Student: A histidine on one of this target's helices sits among the binder's tyrosines, at the heart of the site. The target is a nuclear transport factor 2 family protein from an uncultured Pseudoteredinibacter species, and the design is a 65-residue minibinder.

Target sequence: MSYLDTVQALIEDWKRKDLDAVANYVTDDLVYFYAAGQAPINGKKAFRAFLETIKEHQQQPAWRIKRSAESVNTLFVEGVDDYVNPAGHHIQTPYVGIYEFRDGKISAWRDYFDFELLKKMETGEAPNEHYQALVKA

Starting binder: MKDLADNYYDIALEIAIIPDPKASPEDKEEAKKKAYERIKEFAKENPPYKKVYESLLKLLKELMQ

Folding the sequences together gives this model.
């Protein structure tokens, strides 16, 4: 499977809320930066616990990849994180994801996005007007 | 002012520390206490999240073993 195929399969398993399947795409020693400026999440068990926490928050996930590129053991992705929170607010966040692979599994994962604009959408504010072209599938 | 999004992802980060093999025993104990307090505060301020709050407490209890 290509790196893109692996991340696409991971996305589909996340949409089904199969967290055991999602955790199986990463190494035991994964380093996951869920947001720049935050301390990383270390290890598969910590990653699994983090996913368990956000599973209930991120409802009706429509997470998708728009485009990608590869270099050696690394996949670079432009995509959209897309869900509804328990308050009924629709969040659509354009992002860049970087996935480093070892032995066919993700060993490092970094997500880059505007966390302040995400927070605004979480409170019910309309998406930033300049996001329109970035969040179209 | 930023209670909804900040508090929820802070909870997710605190919970992730508990099984993190690089976290010290002291960090894990602090994370357990912070997670519990943040879950309670979040539930008071965000009534639509009642079911989510109950799930988070169950998860925290499982991780505290």
């Amino acid at each position: 499977m290509s790196y893109l195929d692996t991340v696409q399969a991971l996305i589909e398993d996340w949409k089904r809320k199969d967290l055991d399947a999602v955790a199986n795409y990463v190494t035991d020693d994964l380093v996951y930066f869920y947001a720049a400026g935050q301390a990383p999440i270390n290890g598969k068990k910590a990653f699994r616990a983090f996913l368990e926490t956000i599973k209930e928050h991120q409802q009706q996930p429509a997470w998708r990849i728009k485009r990608s590129a590869e270099s050696v053991n690394t996949l670079f992705v432009e995509g959209v994180d897309d869900y509804v929170n328990p308050a009924g607010h629709h969040i659509q966040t354009p992002y860049v994801g970087i996935y480093e692979f070892r032995d066919g599994k993700i060993s490092a994962w970094r997500d880059y996005f505007d966390f302040e604009l995400l927070k605004k959408m979480e409170t019910g504010e309309a998406p930033n007007e300049h996001y329109q072209a970035l969040v179209k599938a | 002012m930023k209670d909804l999004a900040d508090n929820y992802y802070d909870i997710a980060l605190e919970i992730a520390i508990i099984p993190d093999p690089k976290a010290s025993p002291e960090d894990k104990e602090e994370a357990k206490k912070k997670a519990y307090e943040r879950i309670k505060e979040f539930a008071k301020e965000n009534p639509p999240y009642k079911k989510v709050y109950e799930s988070l407490l169950k998860l925290l209890k499982e991780l505290m073993q």

Tutor: That histidine is H57. The binder's first helix runs past it, reaching from target K119 to I41 and F50, while its third helix lies along target E52, T53 and E56. Every structure and binding effect we discuss is computed, with nothing measured. Each mutant is compared with the parent sequence, the best design up to that point.

Student: Take A12V/Y49F. Binder A12 rests on target F50 and T53, and Y49 hydrogen-bonds to H57 and touches P86.

Tutor: It underperforms in silico. V12 adds target I54 and F49 adds N85 and A87, but the hydrogen bond goes with the hydroxyl. That loss, or crowding by valine, may outweigh the gains.

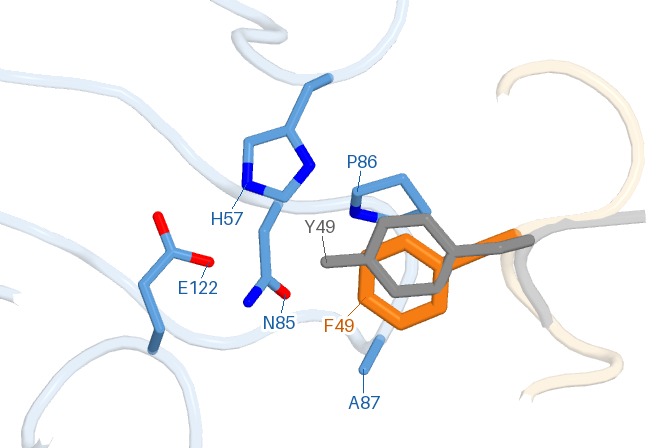
Y49F beside target H57, N85, P86, A87 and E122, with the old side chain gray, the new one orange and target residues blue. These views use one predicted model apiece and draw its polar contacts as dashes; the description keeps to bonds found in a majority of the models.

Student: What about A16L/D20S/K22H? Binder A16 meets target I41 and F50, D20 hydrogen-bonds to N42, and K22 leans on N42.

Tutor: Predicted binding is much weaker, and the binder has no reliable placement. Leucine may be too large, or the loop may lose its hold on N42.

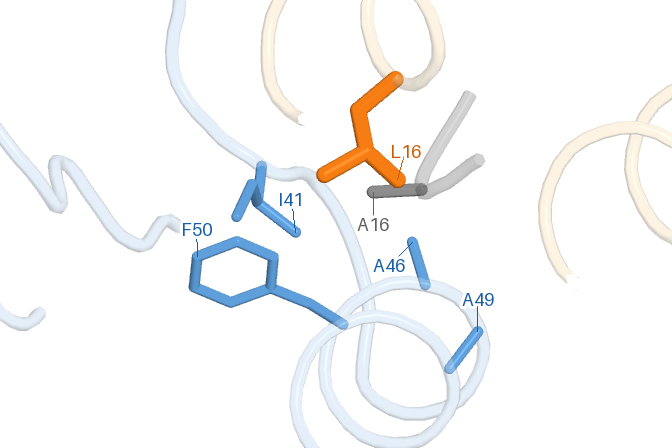
A16L with target I41, A46, A49 and F50.

Student: And I15V/P19S/Y49R? Binder I15 grazes target A49 and T53, P19 touches K45 and A46, and Y49 bonds to H57.

Tutor: This is expected to hurt badly. The binder shifts, with V15 on target I41 and A46, S19 bonding to the N42 backbone, and R49 against E56. Contacts from binder A5 and D6 to K119 disappear, so the new arrangement seems a poor trade.

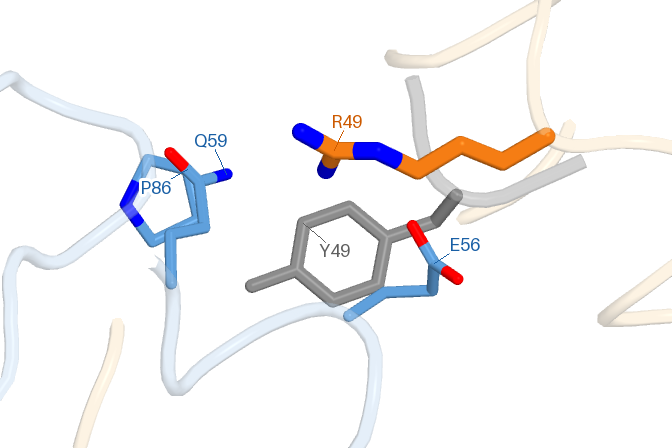
Y49R with target E56, Q59 and P86, the old binder overlaid on the new pose.

Student: How does L4F/A12E/I15V fare? Binder L4 only brushes target N85, E122 and T123, A12 faces F50 and T53, and I15 is marginal.

Tutor: It is predicted to weaken binding. F4 finds no lasting partner, V15 touches target T53, and E12 lies against F50, T53 and I54. A charge probably sits poorly in that largely nonpolar patch.

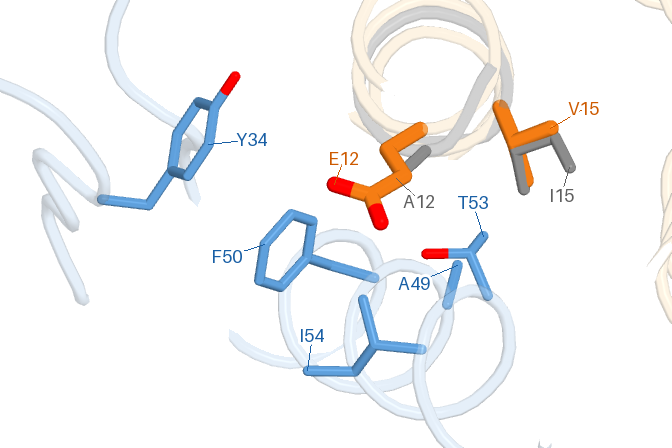
A12E and I15V near target Y34, A49, F50, T53 and I54.

Student: Next is Y9M/A16R/Y49A. Binder Y9 touches target Y34, I54, H57 and F115 and hydrogen-bonds to Q58 and Y83. A16 meets I41 and F50, and Y49 meets H57 and P86.

Tutor: The mutant underperforms severely in silico, with no trustworthy bound arrangement. It strips aromatic rings from around H57 and puts a long, charged side chain at a hydrophobic spot. Any of these could be responsible.

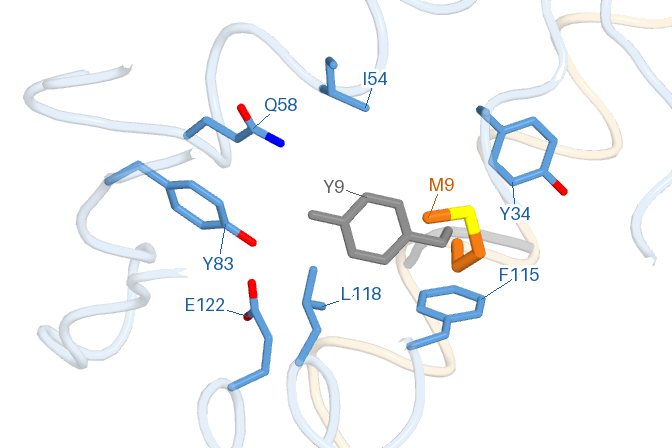
Y9M among target Y34, I54, Q58, Y83, F115, L118 and E122.

Student: What of A16G/D20N, again at the contact with target I41 and F50 and the hydrogen bonds to N42?

Tutor: Predicted binding is far weaker, and where the binder sits is uncertain. Glycine removes a methyl group and tends to loosen helices, while asparagine removes a charge that may strengthen those bonds.

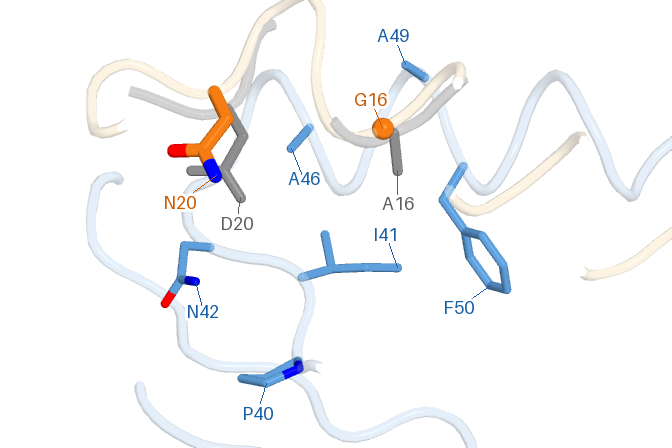
D20N and A16G with target P40, I41, N42, A46, A49 and F50.

Student: Then P21S/K22L/V52R. Binder P21 skims target N42, K22 touches it, and V52 lies against E56 and P86.

Tutor: These are expected to hurt greatly, and no dependable complex emerges. Arginine might seem suited to E56, but it may not fit where valine does. The loop substitutions could equally be the cause.

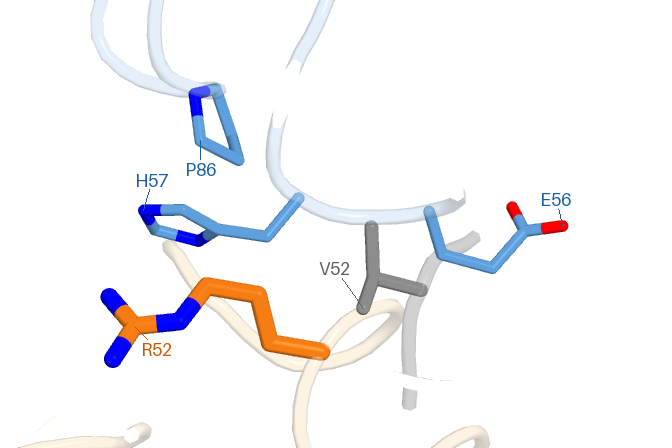
V52R beside target E56, H57 and P86.

Student: Consider L4P/L13Y. Binder L4 has only glancing contacts, and L13 touches target Q38 and I41.

Tutor: This mutant outperforms in silico and becomes the parent sequence. P4 stays peripheral, while Y13 lies against target Y34 and A39. Binder Y9 gains F50 but loses its bond to Q58, and Y8 trades its bond to the T53 backbone for bonds to Q58 and Y83. The larger ring at 13 plausibly seats the helix better, though proline may contribute.

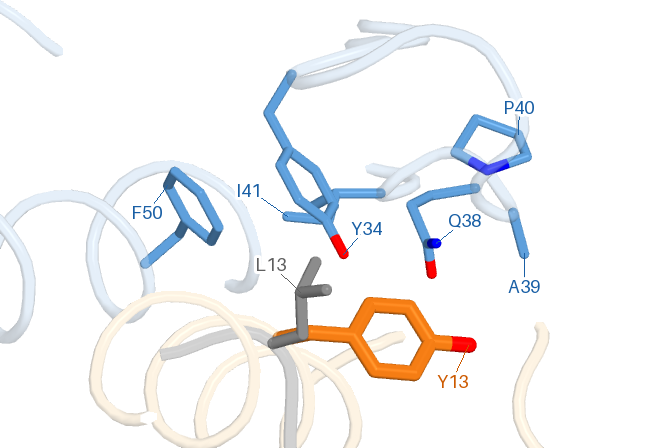
L13Y with target Y34, Q38, A39, P40, I41 and F50.

Student: And D3S/E62R? Binder D3 touches target K119, and E62 has no consistent partner.

Tutor: Predicted binding is stronger, so both carry forward. S3 still touches K119, and R62 just reaches target E52. Replacing a negative charge with a positive one near that glutamate may help, although the contacts change too little to say.

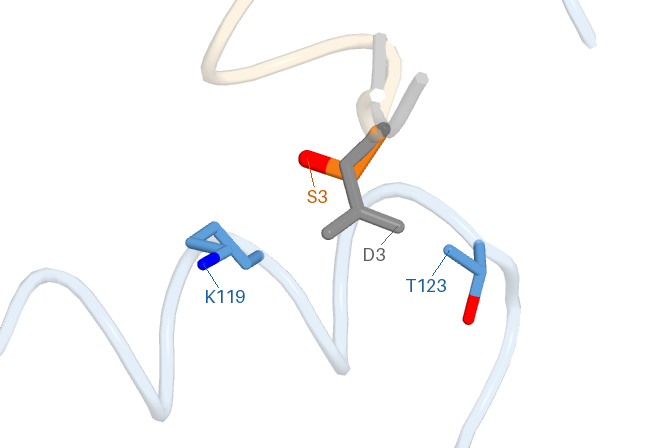
D3S near target K119 and T123.

Student: What about I15Q/A16V/D20E? Binder I15 now touches target A49, A16 meets I41, A46 and F50, and D20 bonds to N42.

Tutor: It is predicted to weaken binding sharply, leaving no credible placement. Glutamine makes a nonpolar contact polar, valine adds bulk, and glutamate may overshoot N42. Their effects cannot be separated here.

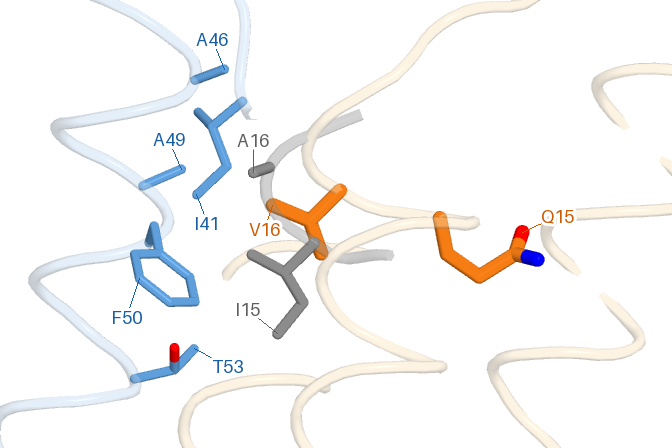
A16V and I15Q with target I41, A46, A49, F50 and T53.

Student: Take Y8F/P19V. Binder Y8 touches target I54 and H57 and hydrogen-bonds to Q58 and Y83, while P19 touches K45.

Tutor: In silico, it underperforms. F8 lies against target T53, I54, E56 and H57, and V19 adds A46. Phenylalanine cannot make tyrosine's hydrogen bonds, which is a likely cost.

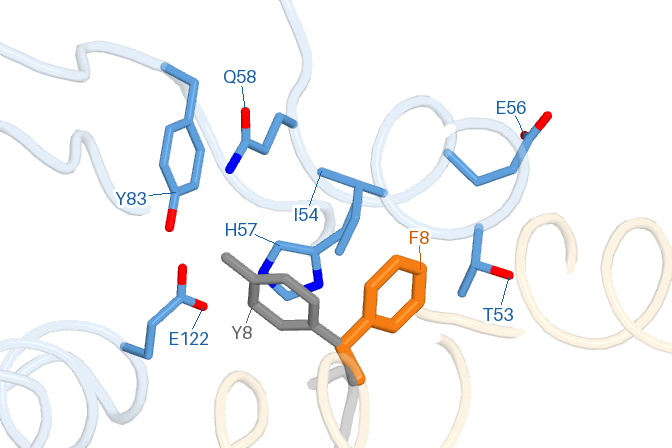
Y8F among target T53, I54, E56, H57, Q58, Y83 and E122.

Student: How about A12M/P48A? Binder A12 sits on target F50, T53 and I54, and P48 on A87.

Tutor: Predicted binding is much weaker. M12 keeps the same neighbours, A48 only skims target P86 and A87, and binder Y8 switches from Q58 and Y83 back to the T53 backbone. Methionine may need more room than this spot offers.

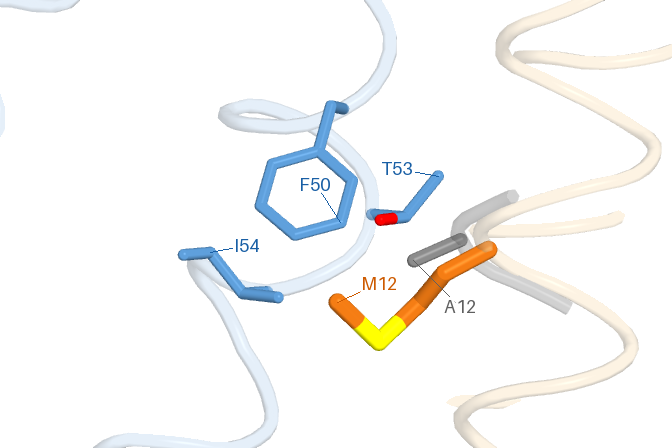
A12M against target F50, T53 and I54.

Student: And D6E/A16V? Binder D6 forms a salt bridge with target K119, and A16 meets I41, A46 and F50.

Tutor: Predicted binding is about the same, and the parent sequence stays. E6 loses the bridge and V16 loses A46, while binder Y8 gains backbone hydrogen bonds to target T53 and I54, perhaps compensating. Valine at 16 is apparently tolerable here, which points toward I15Q or D20E in the earlier mutant.

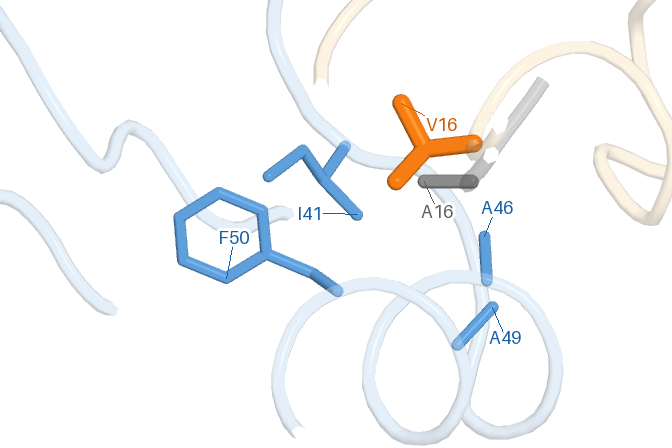
A16V with target I41, A46, A49 and F50.

Student: Now A5L/P48A/S55K. Binder A5 touches target F115, L118, K119 and E122, P48 touches A87, and S55 hardly reaches E56.

Tutor: Together they are expected to help, giving a new parent sequence. L5 keeps alanine's partners and adds target H57, A48 touches A87, and K55 forms a salt bridge with E56. Binder Y8 trades Q58 and Y83 for the T53 backbone. Fuller hydrophobic packing and the charge pair are plausible reasons. Since P48A appears here too, A12M looks the likelier problem in their earlier pairing.

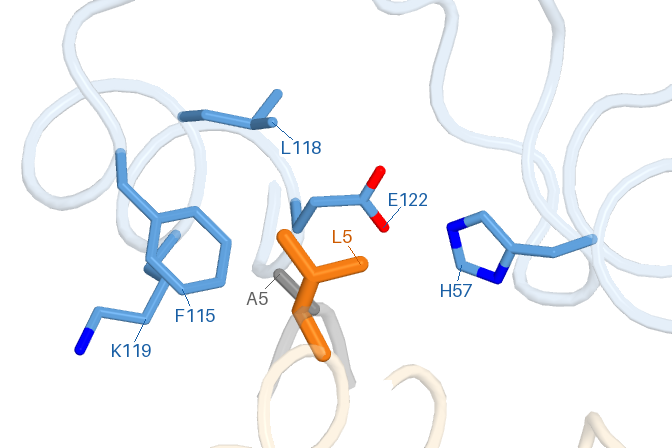
A5L among target H57, F115, L118, K119 and E122.

Student: What about Y8W/A16L? Binder Y8 bonds to the target's T53 backbone and touches H57, and A16 still meets I41, A46 and F50.

Tutor: The pair underperforms by a wide margin in silico. W8 keeps the backbone bond but exchanges H57 for I54, and L16 exchanges A46 for A49. Binder L5 loses H57 and A12 loses F50, suggesting that the added bulk displaces the helix.

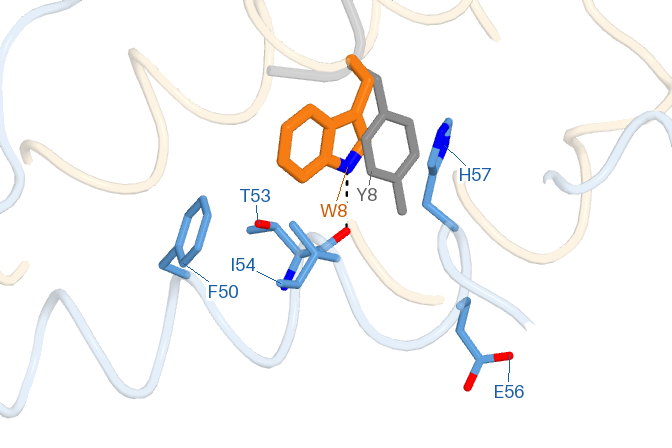
Y8W with target F50, T53, I54, E56 and H57.

Student: And Y8F/A16V, replacing those same residues?

Tutor: This is predicted to weaken binding substantially. F8 touches target T53, I54 and H57 without a hydrogen bond, and V16 loses A46. Valine was tolerated before, so I suspect the missing hydroxyl, though the parent sequence has since changed.

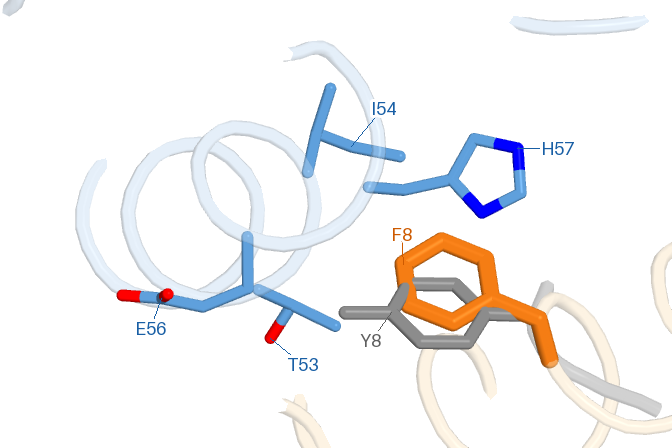
Y8F beside target T53, I54, E56 and H57.

Student: Take D6Y/A12Q/L63K. Binder D6 pairs with target K119, A12 sits on F50, T53 and I54, and L63 grazes A49.

Tutor: It is expected to hurt considerably. Y6 touches K119 without a salt bridge, Q12 bonds to T53 but loses I54, and K63 has no stable contact. Binder L5 loses target H57, F115 and L118, perhaps because glutamine pushes the helix away.

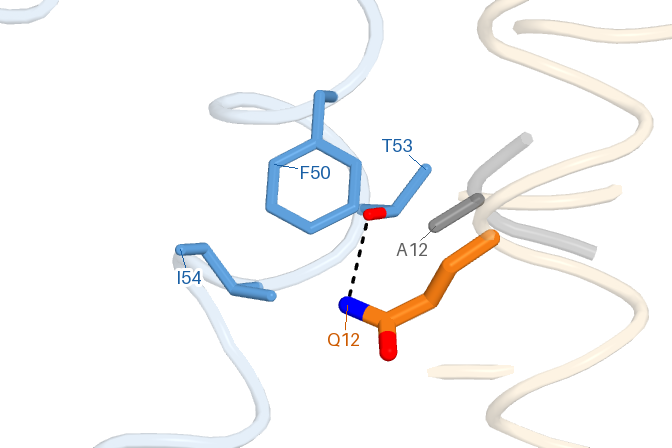
A12Q against target F50, T53 and I54.

Student: What of A12M/P19V? Binder A12 has those same partners, and P19 touches target K45 and A49.

Tutor: Predicted binding is far weaker. M12 keeps target F50 but swaps T53 and I54 for Y34, and V19 moves to A46. Binder L5 loses H57 and Y9 loses I54, again consistent with crowding at 12.

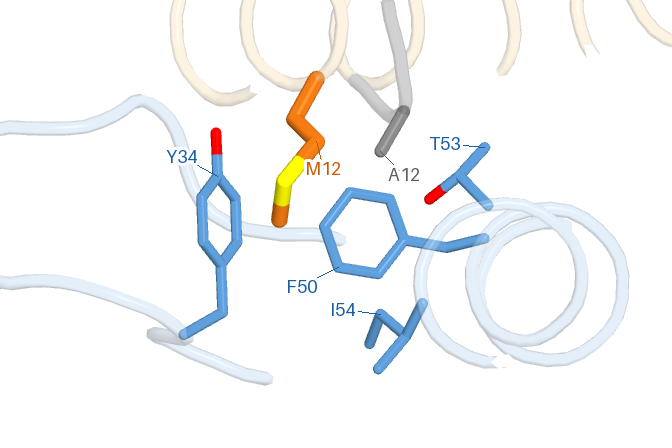
A12M with target Y34, F50, T53 and I54.

Student: Which design comes out best overall?

Tutor: The one carrying D3S/L4P/A5L/L13Y/P48A/S55K/E62R. Its predicted binding is far stronger than the starting binder's, and its interface is modelled with confidence.

Final binder: MKSPLDNYYDIAYEIAIIPDPKASPEDKEEAKKKAYERIKEFAKENPAYKKVYEKLLKLLKRLMQ

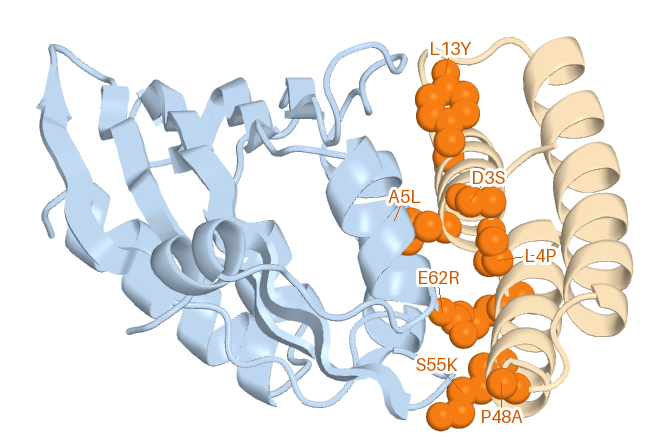
The final complex, with the target pale blue, the binder pale orange and side chains that differ from the start as orange spheres.

Student: So what does this target want from a binder?

Tutor: The predictions favor a closely seated first helix, with leucine at 5 against target H57, F115 and L118, and tyrosines at 8, 9 and 13. Binder Y8 offers a hydroxyl to the target's T53 backbone, Y9 covers Y34, I54 and F115, and Y13 covers A39 and I41. Beside F50, alanine suits 12 and 16, although 16 can sometimes take valine. Binder Y49 and V52 cover target P86, with Y49 also against H57. Around the edge, complementary charges pair binder D6 with K119, K55 with E56, and R62 with E52.

The predictions discourage anything larger than alanine at 12, leucine, arginine or glycine at 16, and replacing the tyrosines at 8, 9 or 49. Mutants altering binder P19, D20 or K22 also fare poorly in silico. Because substitutions always come in groups, each preference for a single position remains an inference.